# Tuning a minibinder against an SDR oxidoreductase

The starting design is an 89-residue minibinder that lays a strand alongside a strand of its target and rests a helix against a target helix. The target is an SDR family NAD(P)-dependent oxidoreductase from Actinomycetes, possibly just one domain of it.

Target sequence: MLKAAIPVMVERGYGRIVNTASAAGMEGHALSSPYAAAKAGVIAMTKAVGKELAKTGVLVNAIAPALIGSGMLDQPWFDEATKKQLLDRIPMGRVGEPEEVAEMVFFLASPALSFSTGAVFDLSGGRATY

Starting binder sequence: HLTVERERVAPGRRVERYRNDDGEVVRSRLFPPDGLVVEQDAAIPGSTTLAFGPMPEDEKLELIRIIIRAQAAGPAGSIEAVAAALRAR

Modelled complex:
Amino acid sequence: MLKAAIPVMVERGYGRIVNTASAAGMEGHALSSPYAAAKAGVIAMTKAVGKELAKTGVLVNAIAPALIGSGMLDQPWFDEATKKQLLDRIPMGRVGEPEEVAEMVFFLASPALSFSTGAVFDLSGGRATY
Amino acid sequence: HLTVERERVAPGRRVERYRNDDGEVVRSRLFPPDGLVVEQDAAIPGSTTLAFGPMPEDEKLELIRIIIRAQAAGPAGSIEAVAAALRAR
């Protein structure tokens, strides 16, 4: 995946890799099986590469977002009953915002990250089960 | 067997596109300023890998916000959309 960047990071003894998985890859979603399988593959790769690089100073983690705001739920053509069904599945009662995803990525990219590698960080507002 | 095409998209920024034997792009990499590589795989919709070396923390956060906002905009989360968003700065 990142064959050109990983050797440089390993030689430097420092790197932060953040992969984008999905809540679908953690729990599987009906009618999305090829997507769920692909994102489960990202999760498996994150775990494998995290172990392989554990002694190098390169940390490898993934985020697993669920519903993140894009403005679609607020469009006048979007069905209110469907919106309610989607939000009812989220224990925090709202979709996440791009800025909230960015803050998690920023921490995972930070030198302050020290003891997490091969990990998957859920951004589902409590929806995802794993 | 993959072939690689390289395109300079701005000063200090380039895109690499990896094509299969049928001419389809199956992987893209964007090289913004030092300390970050963005990679996407066409077989995994919305998949993005960010690889960070040492870089100033305020610059890192700004780049992350740009990238994540581009990804949140649906199909505009492609490597081209990320590159365009970074170029507009």
């Amino acid at each position: 995946m990142l064959k050109a960047a990983i050797p440089v990071m390993v030689e430097r003894g420092y790197g932060r890799i953040v992969n984008t998985a999905s809540a679908a890859g953690m729990e599987g979603h009906a009618l999305s099986s090829p997507y769920a399988a692909a994102k489960a593959g990202v999760i498996a790769m994150t775990k494998a590469v995290g172990k392989e690089l554990a002694k190098t100073g390169v940390l490898v983690n993934a985020i697993a977002p669920a519903l993140i705001g894009s403005g679609m739920l607020d469009q006048p053509w979007f069905d209110e009953a469907t919106k309610k069904q989607l939000l009812d599945r989220i224990p925090m009662g709202r979709v996440g915002e791009p800025e909230e995803v960015a803050e998690m990525v920023f921490f995972l990219a930070s030198p302050a990250l020290s003891f997490s590698t091969g990990a998957v960080f859920d951004l589902s507002g409590g929806r995802a089960t794993y | 067997h993959l072939t690689v095409e390289r395109e300079r998209v701005a000063p200090g920024r380039r895109v690499e596109r990896y094509r299969n034997d049928d001419g389809e792009v199956v992987r893209s990499r964007l090289f913004p300023p030092d300390g970050l590589v963005v990679e996407q795989d066409a077989a995994i919709p919305g998949s993005t890998t960010l690889a960070f070396g040492p870089m100033p923390e305020d610059e890192k956060l700004e780049l992350i916000r740009i990238i994540i906002r581009a990804q949140a905009a649906g199909p505009a989360g492609s490597i081209e959309a990320v590159a365009a968003a970074l170029r507009a700065r």

Binder Thr48, Leu50 and Phe52 form backbone hydrogen bonds with target Thr20, Val18 and Arg16. The binder helix, from Glu57 to Ala72, covers a largely nonpolar face around target Phe106, while the binder loop at Ile44 to Gly46 meets target Lys39.

All structures and binding outcomes here are computed predictions, not measurements. Each mutant changes the running best binder, initially the starting design, and is compared with it.

## 1. Mutant E57M

Would ordering E57M give me a better binder than I have now?

Prediction: No, a worse binder. Methionine keeps this helix position against target Phe106 and Pro111 and adds Ser110. The contacts do not explain the decline, though losing glutamate's charge may matter.

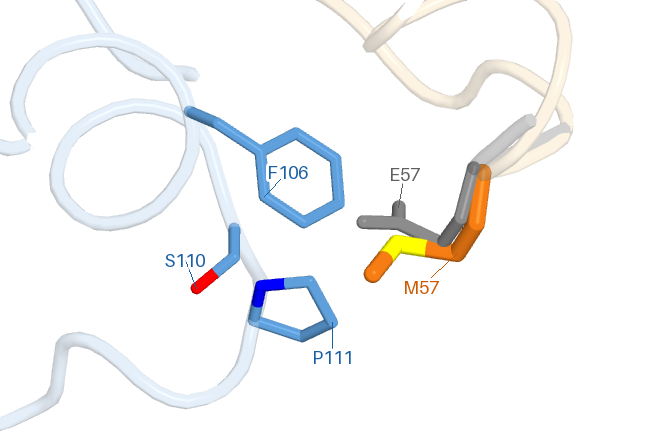
E57M is shown with the old side chain in gray, the new one in orange, and target Phe106, Ser110 and Pro111 in blue. The close-ups each come from a single predicted structure, whose polar contacts are dashed; only those that persist from model to model count as bonds in the text.

## 2. Mutant R29G

Does R29G make this a better binder?

Prediction: No, it's about the same. Binder Arg29, on a strand, only grazes target Met1 through Ala4, and glycine grazes just Met1. Binder Tyr18, Arg27 and Phe31 settle against that methionine, perhaps offsetting losses elsewhere.

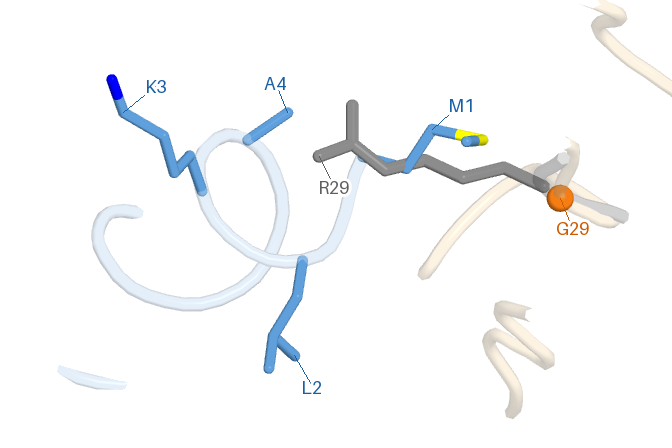
R29G appears beside target Met1, Leu2, Lys3 and Ala4.

## 3. Mutant R69M

Is the effect of R69M on predicted affinity positive, negative, or null?

Prediction: Negative. The binder helix trades a salt bridge with target Glu99 for contact with Pro98. Farther away, binder Pro45 loses its hold on target Tyr35 and Lys39, so the cost need not come from the salt bridge.

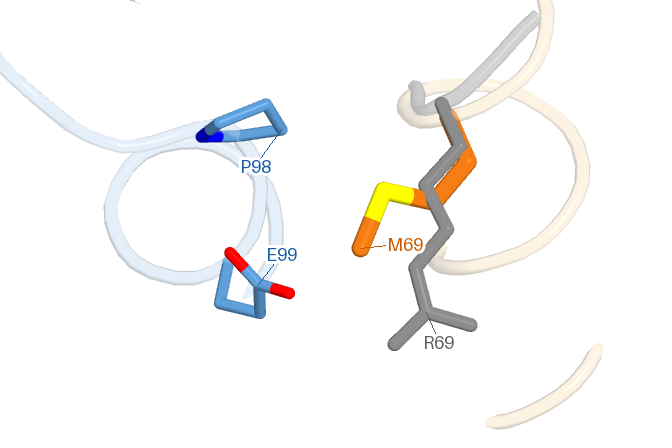
R69M is drawn with target Pro98 and Glu99.

## 4. Mutant P32I

For predicted binding, is P32I an upgrade or a downgrade?

Prediction: An upgrade, and the new running best. Neither residue at this strand position touches the target steadily. Elsewhere, binder Val37 gains target Leu2, while binder Pro45 loses its hydrogen bond to target Lys39 and binder Phe52 its packing against target Arg16. Isoleucine suits strands better than proline, so the benefit may come through the fold.

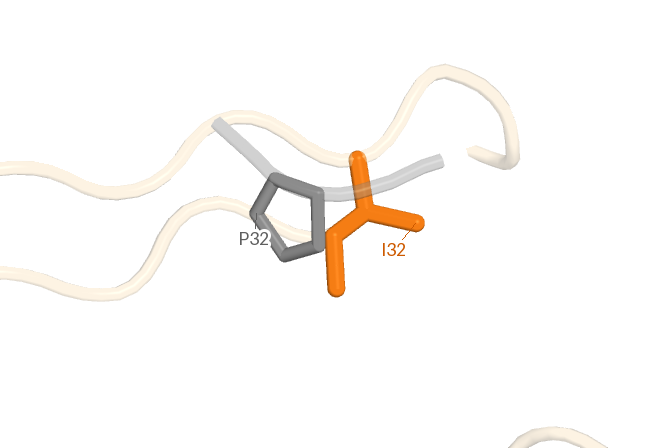
P32I is shown with no target residue close enough to draw.

## 5. Mutant P45L

What's the binding verdict on P45L?

Prediction: Unfavorable, with weaker binding expected. This loop proline only brushes target Tyr35 and Lys39. Leucine presses against target Tyr35 and Ala38, but binder Ile44 loses target Ala38 and Lys39, suggesting that the loop shifts unhelpfully.

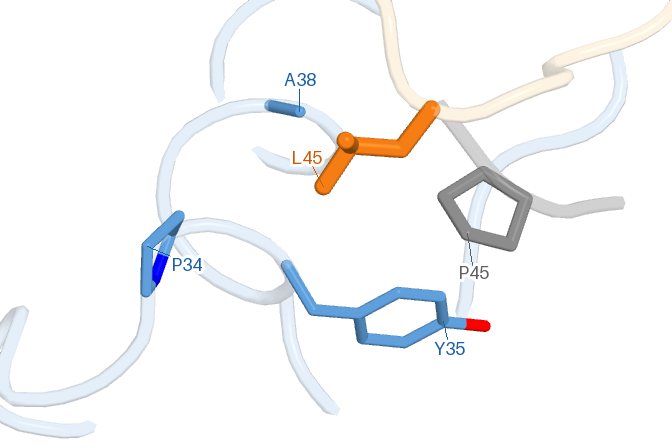
P45L appears with target Pro34, Tyr35 and Ala38.

## 6. Mutant I64L

Would ordering I64L give me a better binder?

Prediction: No, a far worse one. Binder Ile64 nestles among target Ala102, Val105 and Phe106, where the helices meet, and leucine loses Ala102. Both side chains are nonpolar and equal in size, so the position of the branch probably decides the fit.

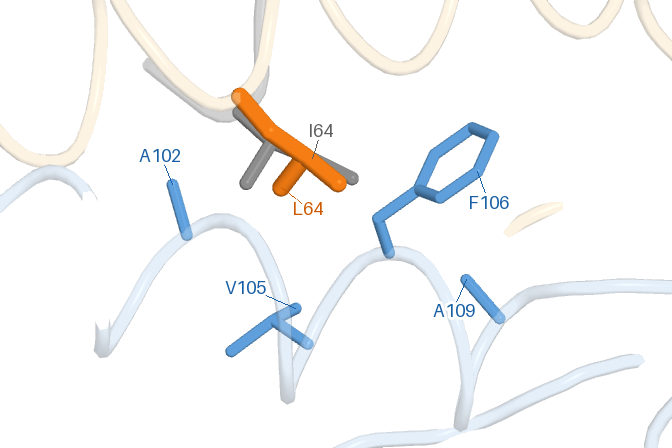
I64L faces target Ala102, Val105, Phe106 and Ala109.

## 7. Mutant R69H

Does R69H improve this binder?

Prediction: No, it makes little difference. Like methionine, histidine exchanges the salt bridge with target Glu99 for contact with Pro98. Since this mutant holds level, the bridge appears replaceable.

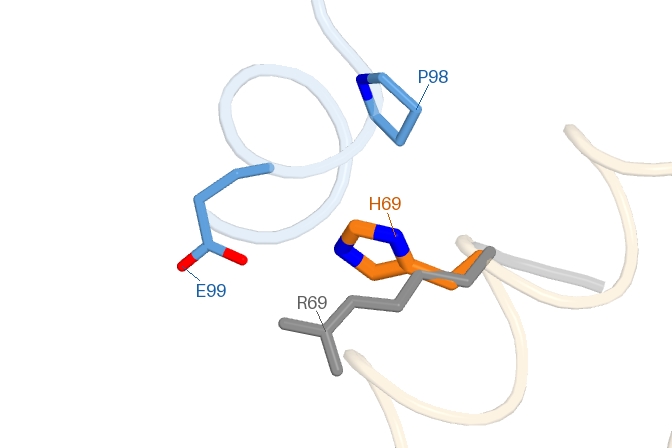
R69H is shown beside target Pro98 and Glu99.

## 8. Mutant G46S

Is the effect of G46S on computed affinity positive, negative, or null?

Prediction: Negative. Serine preserves the loop's backbone hydrogen bond to target Lys39, but binder Ile44 slips off that lysine. Glycine may permit a loop shape that a side chain hinders.

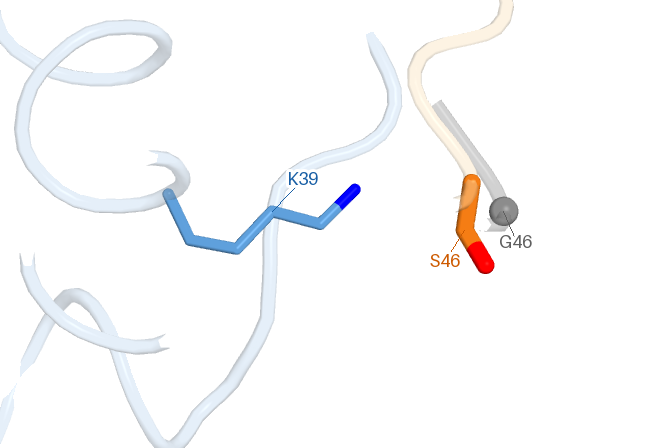
G46S is drawn with target Lys39.

## 9. Mutant R65L

For modelled binding, is R65L an upgrade or a downgrade?

Prediction: Neither; a sideways move. The binder helix gives up its salt bridge with target Glu103, and leucine lies against target Glu99 and Ala102 instead. The new packing may repay the lost charge pair. The running best keeps arginine.

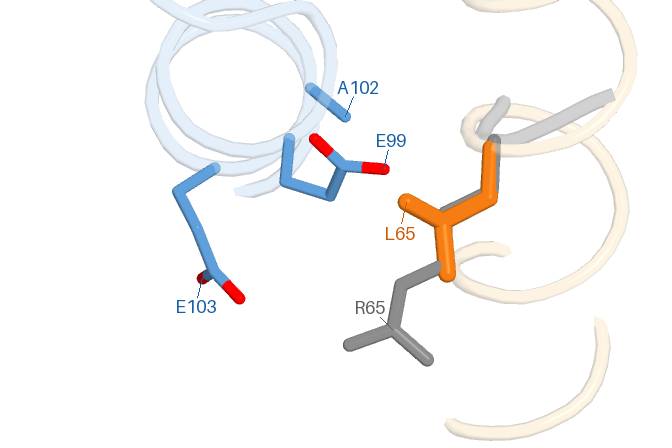
R65L appears with target Glu99, Ala102 and Glu103.

## 10. Mutant K60D

What's the binding verdict on K60D?

Prediction: Unfavorable, with much weaker binding expected. From the binder helix, Lys60 rests on target Phe106 and Ala109 and hydrogen-bonds to the latter's backbone. Aspartate makes no lasting contact, and nearby binder contacts rearrange. It is probably too short, and its charged side chain cannot donate that hydrogen bond.

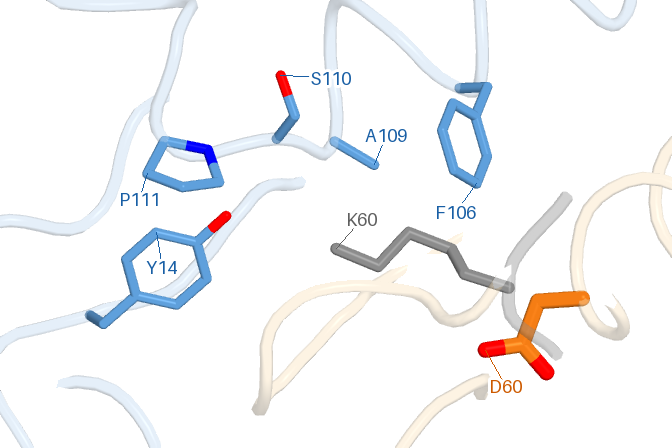
K60D is shown with target Tyr14, Phe106, Ala109, Ser110 and Pro111.

## 11. Mutant T48V

Would ordering T48V give me a better binder than I have now?

Prediction: Yes, a better binder, so T48V joins P32I in the running best. Valine retains the strand's backbone hydrogen bonds with target Thr20, and binder Ser47 gains a bond to Thr20's backbone. Replacing threonine's hydroxyl with a methyl keeps the branched, strand-friendly shape and may suit the surroundings better.

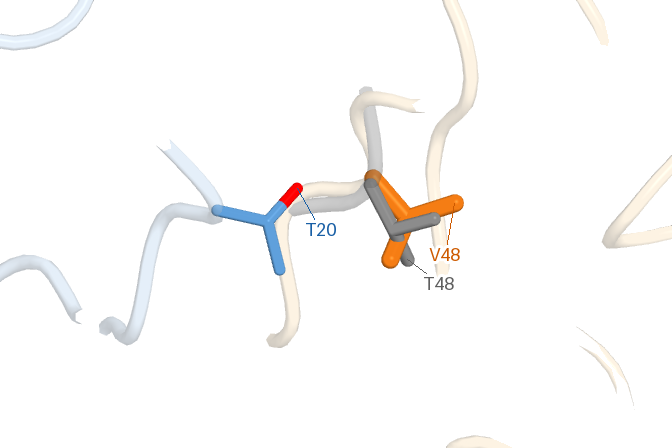
T48V lies beside target Thr20.

## 12. Mutant S78T

Does S78T make this a better binder?

Prediction: Yes, it does, and the running best takes it on. The position lies in the binder's second helix, where neither serine nor threonine keeps contact with the target. The contacts leave this gain unexplained.

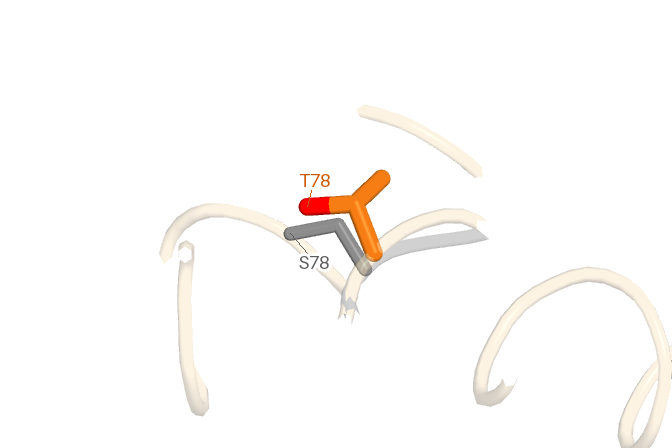
S78T appears with no target residue near enough to draw.

## 13. Mutant V48Y

Is the effect of V48Y on predicted affinity positive, negative, or null?

Prediction: Strongly negative. In the running best, Val48 now sits snugly against target Thr20 as well as pairing with its backbone. Tyrosine keeps the hydrogen bonds but loses the packing, plausibly because its ring is too bulky to tuck in.

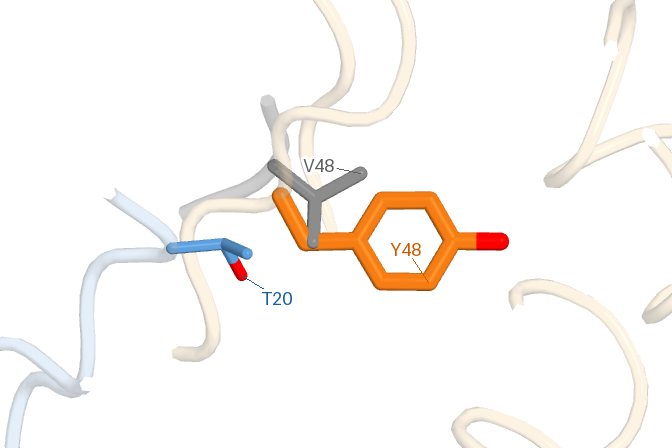
V48Y is drawn with target Thr20.

## 14. Mutant V48S

For computed binding, is V48S an upgrade or a downgrade?

Prediction: A large downgrade. Serine maintains the backbone pairing and hydrogen-bonds to target Thr20, yet also loses valine's packing there. Taken together, the variants suggest that this position needs a compact, branched, nonpolar side chain.

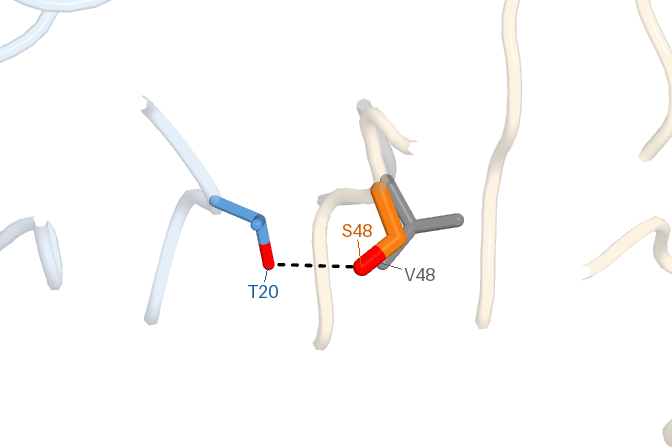
V48S appears next to target Thr20.

## 15. Mutant G46Q

What's the binding verdict on G46Q?

Prediction: Unfavorable, with weaker binding expected. Binder Gly46 now only skims target Thr20 and Lys39. Glutamine's backbone gains a hydrogen bond to that lysine, but binder Ser47 loses its own. As with serine, adding a side chain seems to disturb the loop.

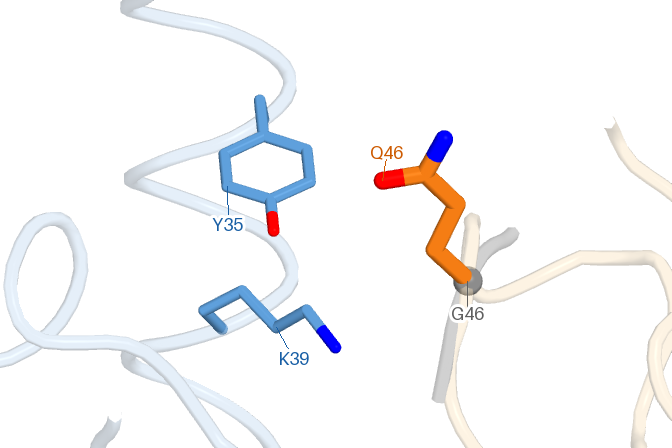
G46Q is shown with target Tyr35 and Lys39.

## 16. Mutant I44A

Would ordering I44A give me a better binder?

Prediction: No, a roughly equivalent one. In the running best's loop, Ile44 has only glancing contact with target Ala38 and Val42. Alanine brushes these and Lys39, so the larger side chain apparently contributes little.

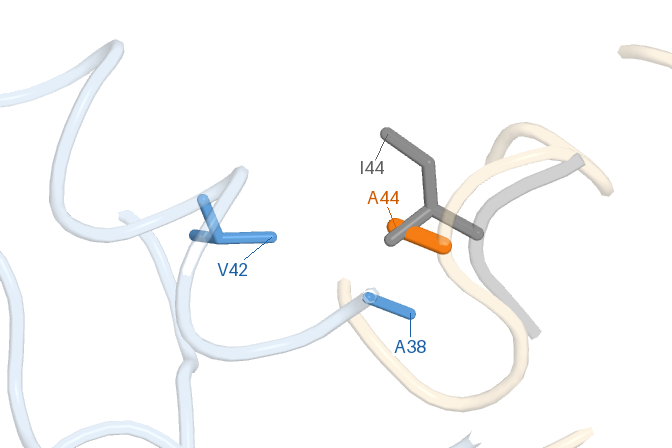
I44A appears beside target Ala38 and Val42.

## 17. Mutant E57W

Does E57W improve this binder?

Prediction: No, it makes a worse one. Tryptophan leans on target Phe106 as glutamate does, and binder Phe52 gains target Val105, so the contacts offer no clear cause. With methionine also faring worse, charge or polarity may be useful near the start of the binder helix.

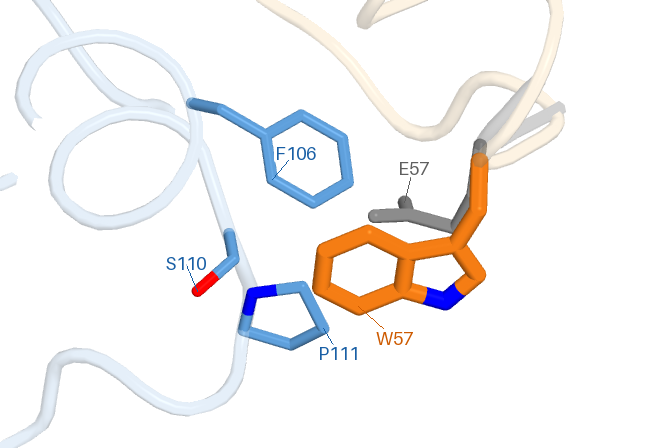
E57W is drawn with target Phe106, Ser110 and Pro111.

## What does this target want from a binder?

The overall best design carries P32I, T48V and S78T, and is predicted to bind far better than the starting design.

Final binder sequence: HLTVERERVAPGRRVERYRNDDGEVVRSRLFIPDGLVVEQDAAIPGSVTLAFGPMPEDEKLELIRIIIRAQAAGPAGTIEAVAAALRAR

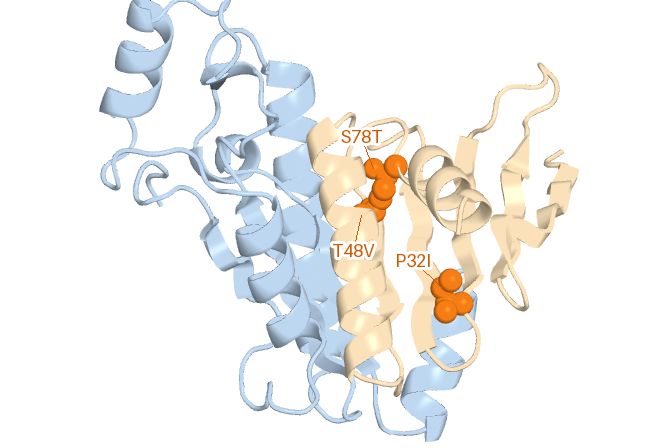
The final complex shows the target in pale blue and the binder in pale orange, with the P32I, T48V and S78T side chains as orange spheres.

The predictions favor a binder strand whose positions 48, 50 and 52 pair with target Thr20, Val18 and Arg16, with compact, branched valine at 48. On the binder helix, they favor Ile64's shape against target Ala102, Val105 and Phe106, and Lys60's long, hydrogen-bonding reach to target Ala109. Away from the interface, binder Ile32 and Thr78 are preferred.

There is more latitude at binder positions 29, 44, 65 and 69, which tolerate glycine, alanine, leucine and histidine, respectively. The predictions weigh most heavily against aspartate at 60, leucine at 64, and tyrosine or serine at 48. They also disfavor replacing binder Gly46, and placing leucine at 45, methionine at 69 or a large nonpolar residue at 57.